The target is 5-carboxymethyl-2-hydroxymuconate isomerase from Acidimicrobiales.

Target sequence: MPHITIEFSANTCSTMGGPTDIDGLVDAVHDAAISSGLASVDALRTRAVGRNHVAIADRHADNRFIAVIARIGPGRSTEQKKQLADVLIDAVEGFIGVEAASTTMLSSEVQEIESEFRVNRNGVRDRMIERNGG

Starting nanobody, numbered sequentially along the chain: QWQLVESGGGLVQAGGSLRLSCTASGFTYEIYSMGWYRQTAGNEREWVAFITRSGFAAYADSVKGRFTISRDNAKNTVYLQMNSLKPEDTAVYYCAALAYPDSRGYSLYHYWGQGTPVTVSS

The predicted pose of the binder on its target:
Amino acid sequence: MPHITIEFSANTCSTMGGPTDIDGLVDAVHDAAISSGLASVDALRTRAVGRNHVAIADRHADNRFIAVIARIGPGRSTEQKKQLADVLIDAVEGFIGVEAASTTMLSSEVQEIESEFRVNRNGVRDRMIERNGG
Amino acid sequence: QWQLVESGGGLVQAGGSLRLSCTASGFTYEIYSMGWYRQTAGNEREWVAFITRSGFAAYADSVKGRFTISRDNAKNTVYLQMNSLKPEDTAVYYCAALAYPDSRGYSLYHYWGQGTPVTVSS
Repeated sequence: MPHITIEFSANTCSTMGGPTDIDGLVDAVHDAAISSGLASVDALRTRAVGRNHVAIADRHADNRFIAVIARIGPGRSTEQKKQLADVLIDAVEGFIGVEAASTTMLSSEVQEIESEFRVNRNGVRDRMIERNGG
Repeated sequence: QWQLVESGGGLVQAGGSLRLSCTASGFTYEIYSMGWYRQTAGNEREWVAFITRSGFAAYADSVKGRFTISRDNAKNTVYLQMNSLKPEDTAVYYCAALAYPDSRGYSLYHYWGQGTPVTVSS
């Protein structure tokens, strides 16, 4: 059910000469979300998407952004949603480190989606049950 | 049967330090993450910190810069180093483990210790 999208300016990516291993960032954010207890491991999908066409603040070449958006179902309290947003941005900042963070605009947000307009067909859950003796 | 055994609580004066520890044992599946919550009388349990298997740590704003969580993965033990303690930190501290249940599970559950009291006198 939870979806996490990490949107980043392409100059963030190490394969494009930037400071950040994007696969590592995805792993760090994924693990943080699960560890918070606010995202079910059997349903969480975390992905990153790079943007090649950006304008960031004053357009200085060192400027970067990383934006994290979590879409979740209903049922969590305001405090839990705030916790999730804080955990996600802290995971990003912790992974990229102080130097990279000093030239990166970081943000996180949590969006709640109505269950009536969401369809899920999750064959992966059955495989996880089989693997966990279930 | 699973266990979470906490230790290290007690009475300390403001500005002092305490180190809590929690050892997990008896879990059928590997523990995904461990952390600490705290509770004062008449209030809901408040999240304090957690640490993942890979060592990523997250903290509530009220304790950032003062508390440090660490983990010995080989021993399934977490530590909470609490420095610069304030009277507001007075609470019962609960160890929490996020893990799969012994049977029929694809969801992670929070498992709780009995709690260790911490009192910070002013």

All structures and binding effects here come from computation, not measurement.

## Design 1: Y32I and F50Y

The Y32I/F50Y mutant looks like a step backward in predicted binding. It trades an aromatic ring in CDR1 for a branched aliphatic side chain and adds a hydroxyl to a ring in CDR2. Neither it nor the starting nanobody can be placed reliably on the target, so contacts cannot explain the loss. The start remains the working design.

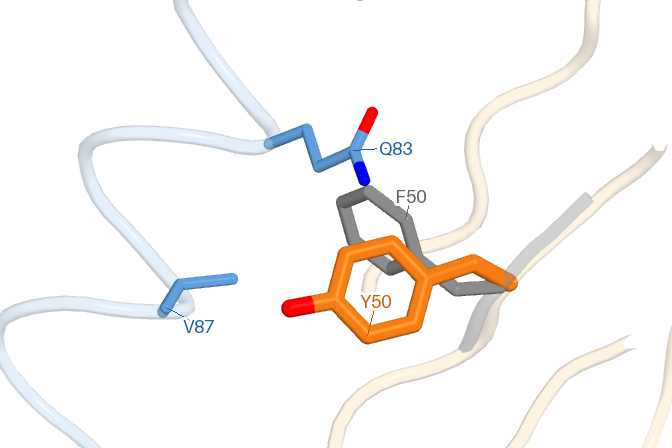
F50Y near target Gln83 and Val87, with the old binder laid onto the new pose, the old side chain in gray, the new one in orange and target residues in blue. These views use one predicted model apiece and draw its polar contacts as dashes; the text counts only contacts that most of the models share.

## Design 2: F56L and Y106W

Variant F56L/Y106W behaves as a poorer binder in the predictions. The CDR2 substitution removes a ring, while the CDR3 substitution enlarges one. The binding mode is still uncertain, leaving no dependable contacts to compare, and both substitutions are dropped.

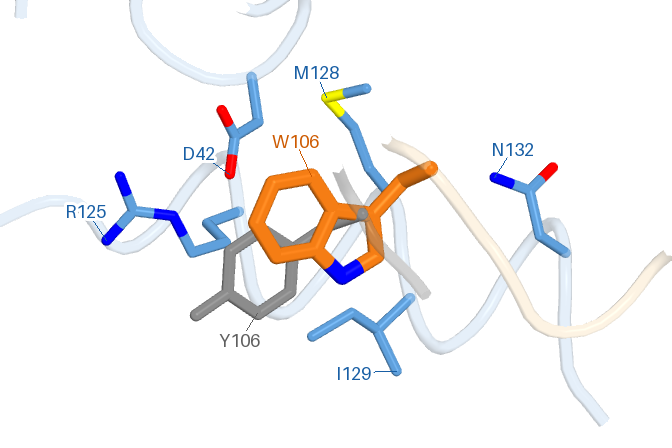
Y106W with target Asp42, Arg125, Met128, Ile129 and Asn132.

## Design 3: Y32H and R53S

When Y32H and R53S are introduced into the working design, predicted binding weakens. CDR1 receives a smaller, more polar ring, and CDR2 loses a long, positively charged side chain. Without a trustworthy complex the cause stays open, and neither is kept.

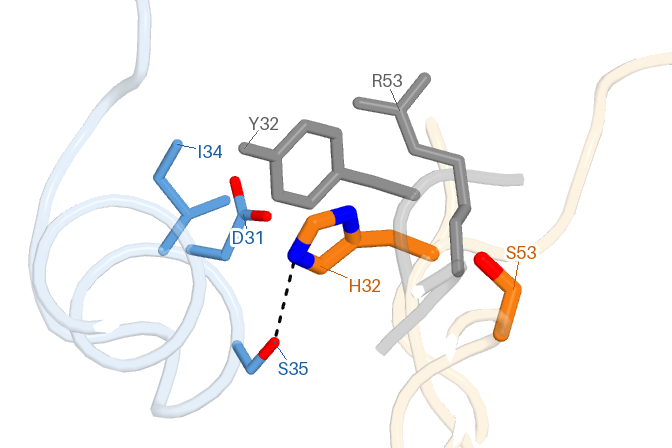
Y32H and R53S with target Asp31, Ile34 and Ser35.

## Design 4: S33N and S54M

Introduced into the binder, S33N and S54M give a lower computed affinity. Two small serines, in CDR1 and CDR2, become a larger amide and a flexible hydrophobic side chain. Again no reliable arrangement emerges to explain the result, and the starting sequence stands.

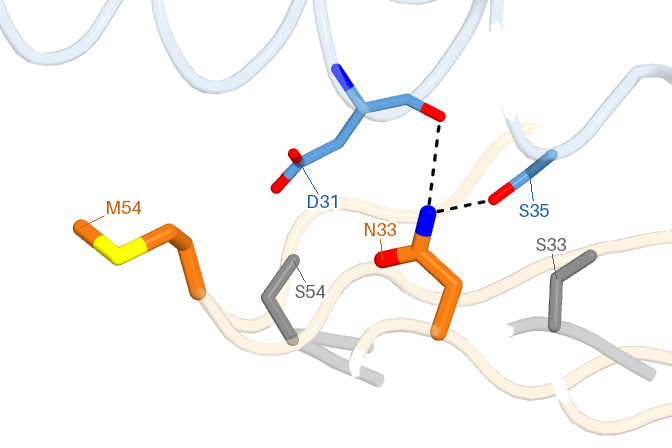
S33N and S54M with target Asp31 and Ser35.

## Design 5: P101S, R104Y and Y106L

The P101S/R104Y/Y106L variant is predicted to bind better, and it has a well-defined position on the target. In CDR3, Leu106 nestles against the target helix carrying Arg125, Met128 and Ile129. Binder Tyr104 also rests on Ile129 and makes a backbone hydrogen bond to target Asn132, while binder Ser101 has no consistent partner.

Leucine and a tyrosine ring plausibly suit the nonpolar surface formed by methionine, isoleucine and the arginine's hydrocarbon stem. Removing the proline may also let the loop rearrange, so the credit cannot be divided. All three substitutions enter the working design.

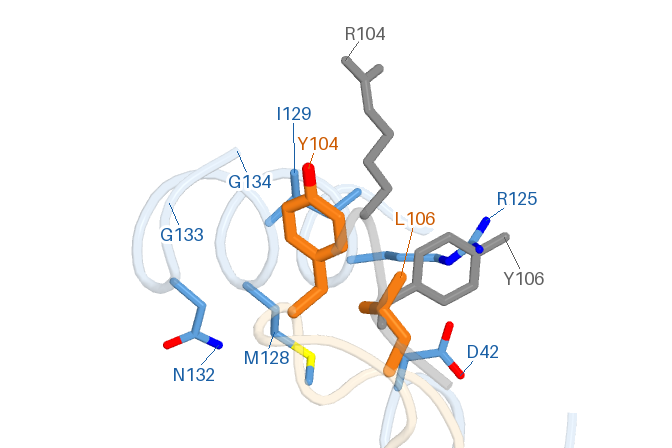
Y106L and R104Y with target residues including Arg125, Met128, Ile129 and Asn132.

## Design 6: L98D and G105A

The L98D/G105A mutant looks like a large step backward in modelled binding. In the working design, Leu98 lies against target Ser35 and Gly37, and binder Gly105 grazes target Val41 and Met128. The variant has no dependable placement. Burying an aspartate without a compensating charge could be costly, and alanine could restrict a turn that glycine allows. Both are discarded.

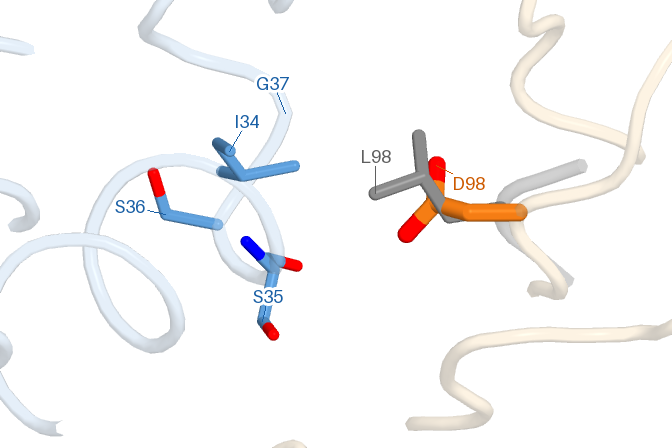
L98D with target Ile34, Ser35, Ser36 and Gly37, the variant laid onto the earlier design's pose.

## Design 7: Y109E

Variant Y109E behaves in the predictions as roughly equivalent to the working design. Neither tyrosine nor glutamate at this CDR3 position keeps a contact with the target, which probably explains why exchanging a ring for a negative charge matters so little. The working design is unchanged.

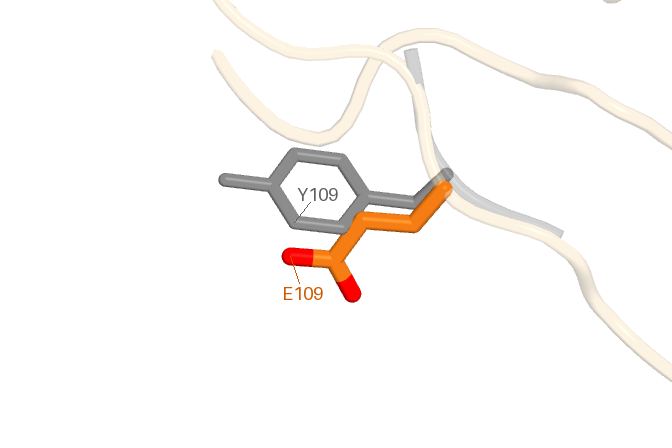
Y109E, with no target residue near enough to be drawn.

## Design 8: A58K, Y100M and L106W

When A58K, Y100M and L106W are introduced, predicted binding is greatly weakened and the binding mode becomes uncertain. Beforehand, binder Ala58 meets target Val87, binder Tyr100 just reaches target Val41, and binder Leu106 covers the target's Arg125–Ile129 patch. Lysine would put a charge beside a nonpolar valine, and tryptophan may be too bulky for the leucine's place. These effects cannot be separated, and none of the three is kept.

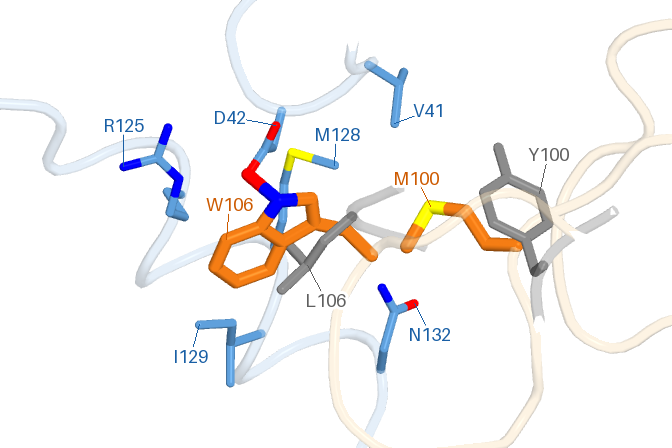
L106W and Y100M with target Val41, Asp42, Arg125, Met128, Ile129 and Asn132.

## Design 9: L106K and L108Y

Introduced together, L106K and L108Y give a much lower predicted affinity, and the nanobody no longer docks convincingly. Lysine replaces the leucine that lies on target Arg125, Met128 and Ile129, possibly both losing hydrophobic contact and repelling the arginine. Binder Leu108 only brushes target Ile34 and Val41, but a tyrosine there may still be hard to accommodate. Both leucines stay.

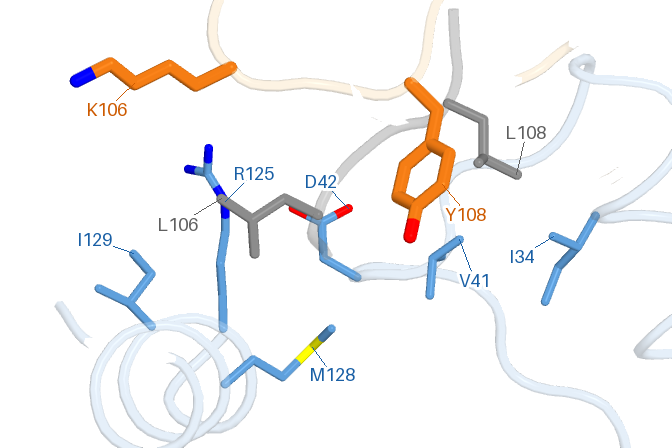
L106K and L108Y with target Ile34, Val41, Asp42, Arg125, Met128 and Ile129, the variant laid onto the earlier design's pose.

## Design 10: S33F, F50Y and L106R

The S33F/F50Y/L106R variant is expected to bind far worse, and its position on the target is unresolved. In the working design, Ser33 hydrogen-bonds to the backbone of target Ser35, and binder Phe50 sits against target Ser35, Ser36 and Val87.

Each substitution has a plausible cost. A phenylalanine side chain cannot make the serine's hydrogen bond, the added hydroxyl may crowd position 50, and arginine replaces Leu106 with a positive charge near target Arg125. All are dropped.

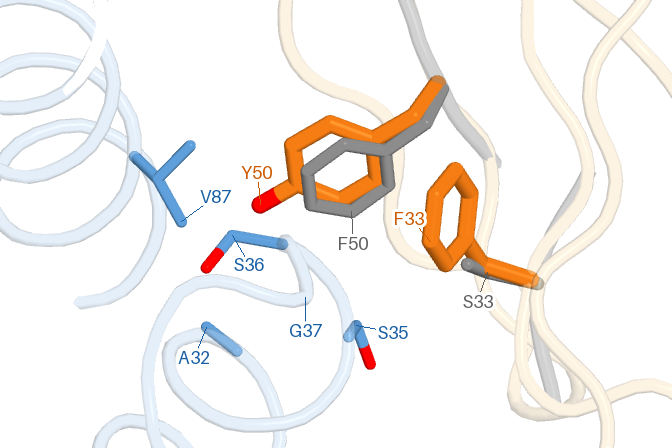
F50Y and S33F with target Ala32, Ser35, Ser36, Gly37 and Val87, the variant laid onto the earlier design's pose.

## Design 11: F50M and F56Y

Frankly, the F50M/F56Y mutant looks like a major setback in predicted binding. Both original CDR2 rings span two target helices: Phe50 reaches Ser35, Ser36 and Val87, and Phe56 reaches Ala32, Asp90 and Ala91. The variant yields no credible complex. Methionine may be a poor substitute for a flat, rigid ring, or the new hydroxyl may be badly placed. Both phenylalanines are retained.

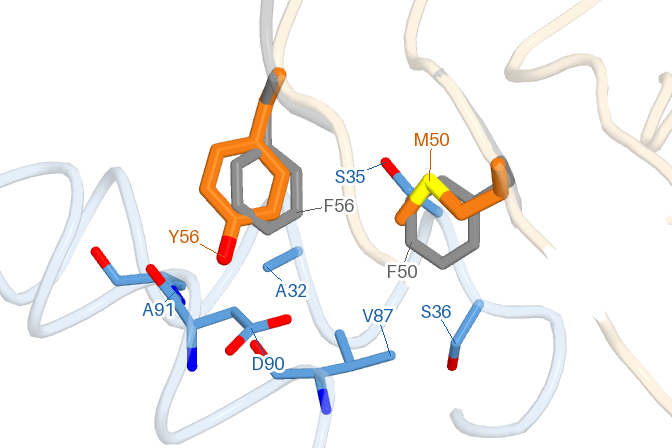
F56Y and F50M with target Ala32, Ser35, Ser36, Val87, Asp90 and Ala91, the variant laid onto the earlier design's pose.

## Design 12: A58Y and Y109E

Variant A58Y/Y109E behaves as a greatly improved binder in the predictions. Where binder Ala58 reaches only target Val87, Tyr58 spreads across target Ala32, Val87, Asp90 and Ala91. Binder Glu109 still has no lasting contact, and since Y109E alone is neutral in design 7, the gain most likely belongs to A58Y. Its ring appears to cover a largely nonpolar surface that a methyl group cannot span.

Neighboring contacts shift too. Binder Phe56 gives up target Ala32 and Ala91, while binder Ser33 and Thr52 settle against target Ser35. Both substitutions are carried into the working design.

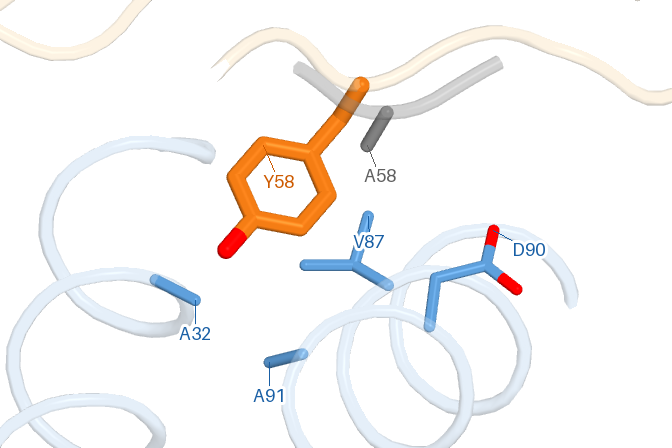
A58Y with target Ala32, Val87, Asp90 and Ala91.

## Design 13: H110F

When H110F is introduced into the working design, predicted binding improves. His110 in CDR3 only skims target Ser36 and Gly37, whereas Phe110 rests against Gly37. Glycine leaves its backbone accessible, and a larger, nonpolar ring probably covers it better, with less cost for shedding water than histidine pays. H110F is kept.

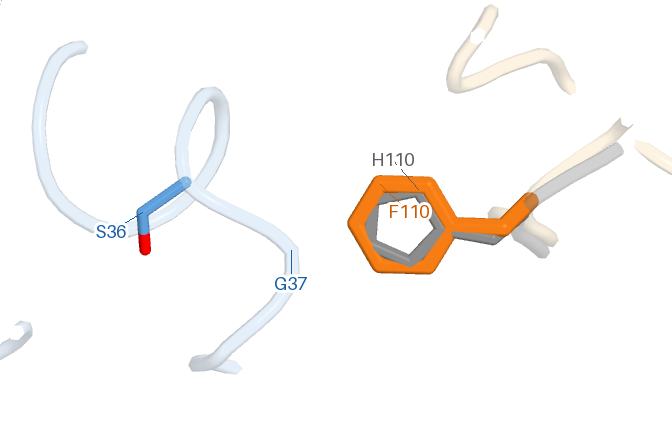
H110F with target Ser36 and Gly37.

## Design 14: G105E and L108V

Introduced into the binder, G105E and L108V give a sharply reduced computed affinity. Binder Leu108 by now sits firmly against target Val41, and the shorter valine makes only glancing contact with that residue and target Ile34. Binder Glu105 keeps the glycine's light touch on Val41 but loses the one on target Met128. Shorter hydrophobic reach, a less flexible loop or the added charge could each contribute. Neither substitution is adopted.

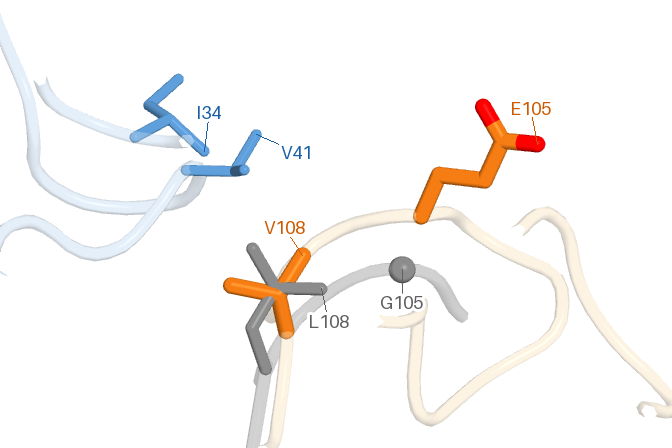
G105E and L108V with target Ile34 and Val41.

## Design 15: Y104S, L106Y and F110R

The Y104S/L106Y/F110R variant is predicted to bind much worse. Binder Tyr104 lies along target Ile129, Asn132 and Gly134, with a backbone hydrogen bond to Asn132, and serine holds none of these contacts. Binder Tyr106 keeps target Arg125 and Ile129 but exchanges Met128 for Asp42. Binder Arg110 replaces the ring contact on target Gly37 with a hydrogen bond to the backbone of target Ser36.

Elsewhere, binder Tyr100 gains a firmer contact with target Val41, and binder Gly105 a backbone hydrogen bond to target Asn132. These additions apparently fail to repay the lost nonpolar coverage, though no single substitution can be blamed. The working design stands.

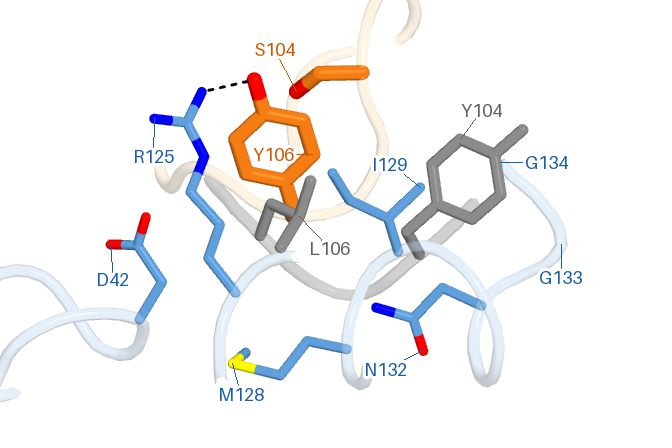
L106Y and Y104S with target residues including Asp42, Arg125, Met128, Ile129, Asn132 and Gly134.

## Design 16: Y58F

The Y58F mutant looks like a wash in predicted binding. Phenylalanine covers the same target residues as tyrosine: Ala32, Val87, Asp90 and Ala91. This suggests that the ring supplies the benefit at binder position 58 and the hydroxyl adds little. Tyr58 stays.

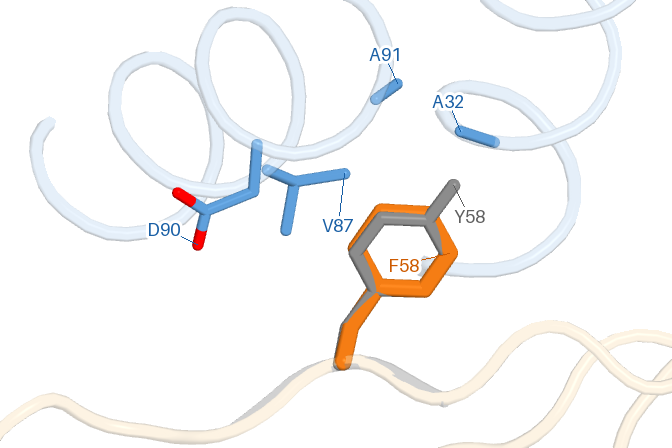
Y58F with target Ala32, Val87, Asp90 and Ala91.

## The resulting nanobody

Design 13 is the best overall, carrying A58Y, P101S, R104Y, Y106L, Y109E and H110F. It is predicted to bind far better than the start, with a confidently modelled interface.

Final sequence: QWQLVESGGGLVQAGGSLRLSCTASGFTYEIYSMGWYRQTAGNEREWVAFITRSGFAYYADSVKGRFTISRDNAKNTVYLQMNSLKPEDTAVYYCAALAYSDSYGLSLEFYWGQGTPVTVSS

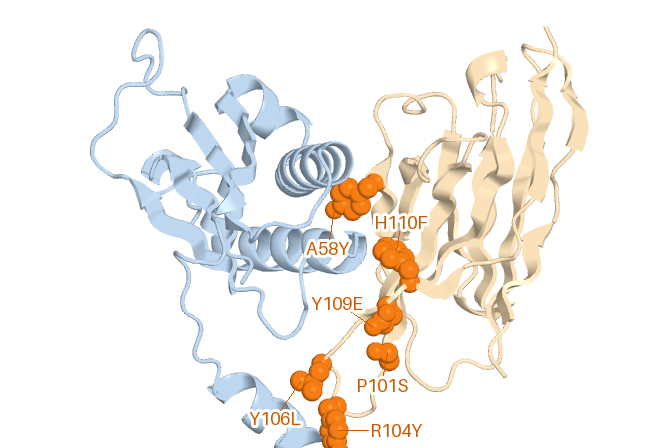
The whole final complex, with the target in pale blue, the binder in pale orange and the side chains that differ from the start as orange spheres.

## What this target wants from a binder

The predictions favor aromatic and aliphatic side chains laid over the target's helices and adjoining loops. The clearest evidence is for a ring at binder position 58, either tyrosine or phenylalanine, covering target Ala32, Val87, Asp90 and Ala91, and for phenylalanine at 110 against target Gly37. They also favor binder Tyr104 and Leu106 on the target helix around Ile129, although these arrive together with Ser101 and are supported only as a group.

Around target Ser35, the favored design keeps a small hydrogen-bonding side chain at 33, along with Phe50, Thr52 and Leu98, while its Tyr32 hydrogen-bonds to target Asp31. It retains a flexible Gly105 and a Leu108 long enough to cover target Val41. In the framework, Trp47 meets target Gln83 and Val87, and Lys64 forms a salt bridge with target Asp90. Binder Asp61 lies near target Asp86, a possible repulsion that remains untested. Binder position 109 accepts either tyrosine or glutamate.

The warnings all come from combined substitutions, so each is tentative for any one position. The predictions favor avoiding charged side chains at binder positions 58, 98, 105, 106 and 110, larger ones at 33 and 106, and a small one at 104. They likewise favor leaving Phe50, Phe56 and Leu108 in place, and preserving nonpolar contact over trading it for new hydrogen bonds.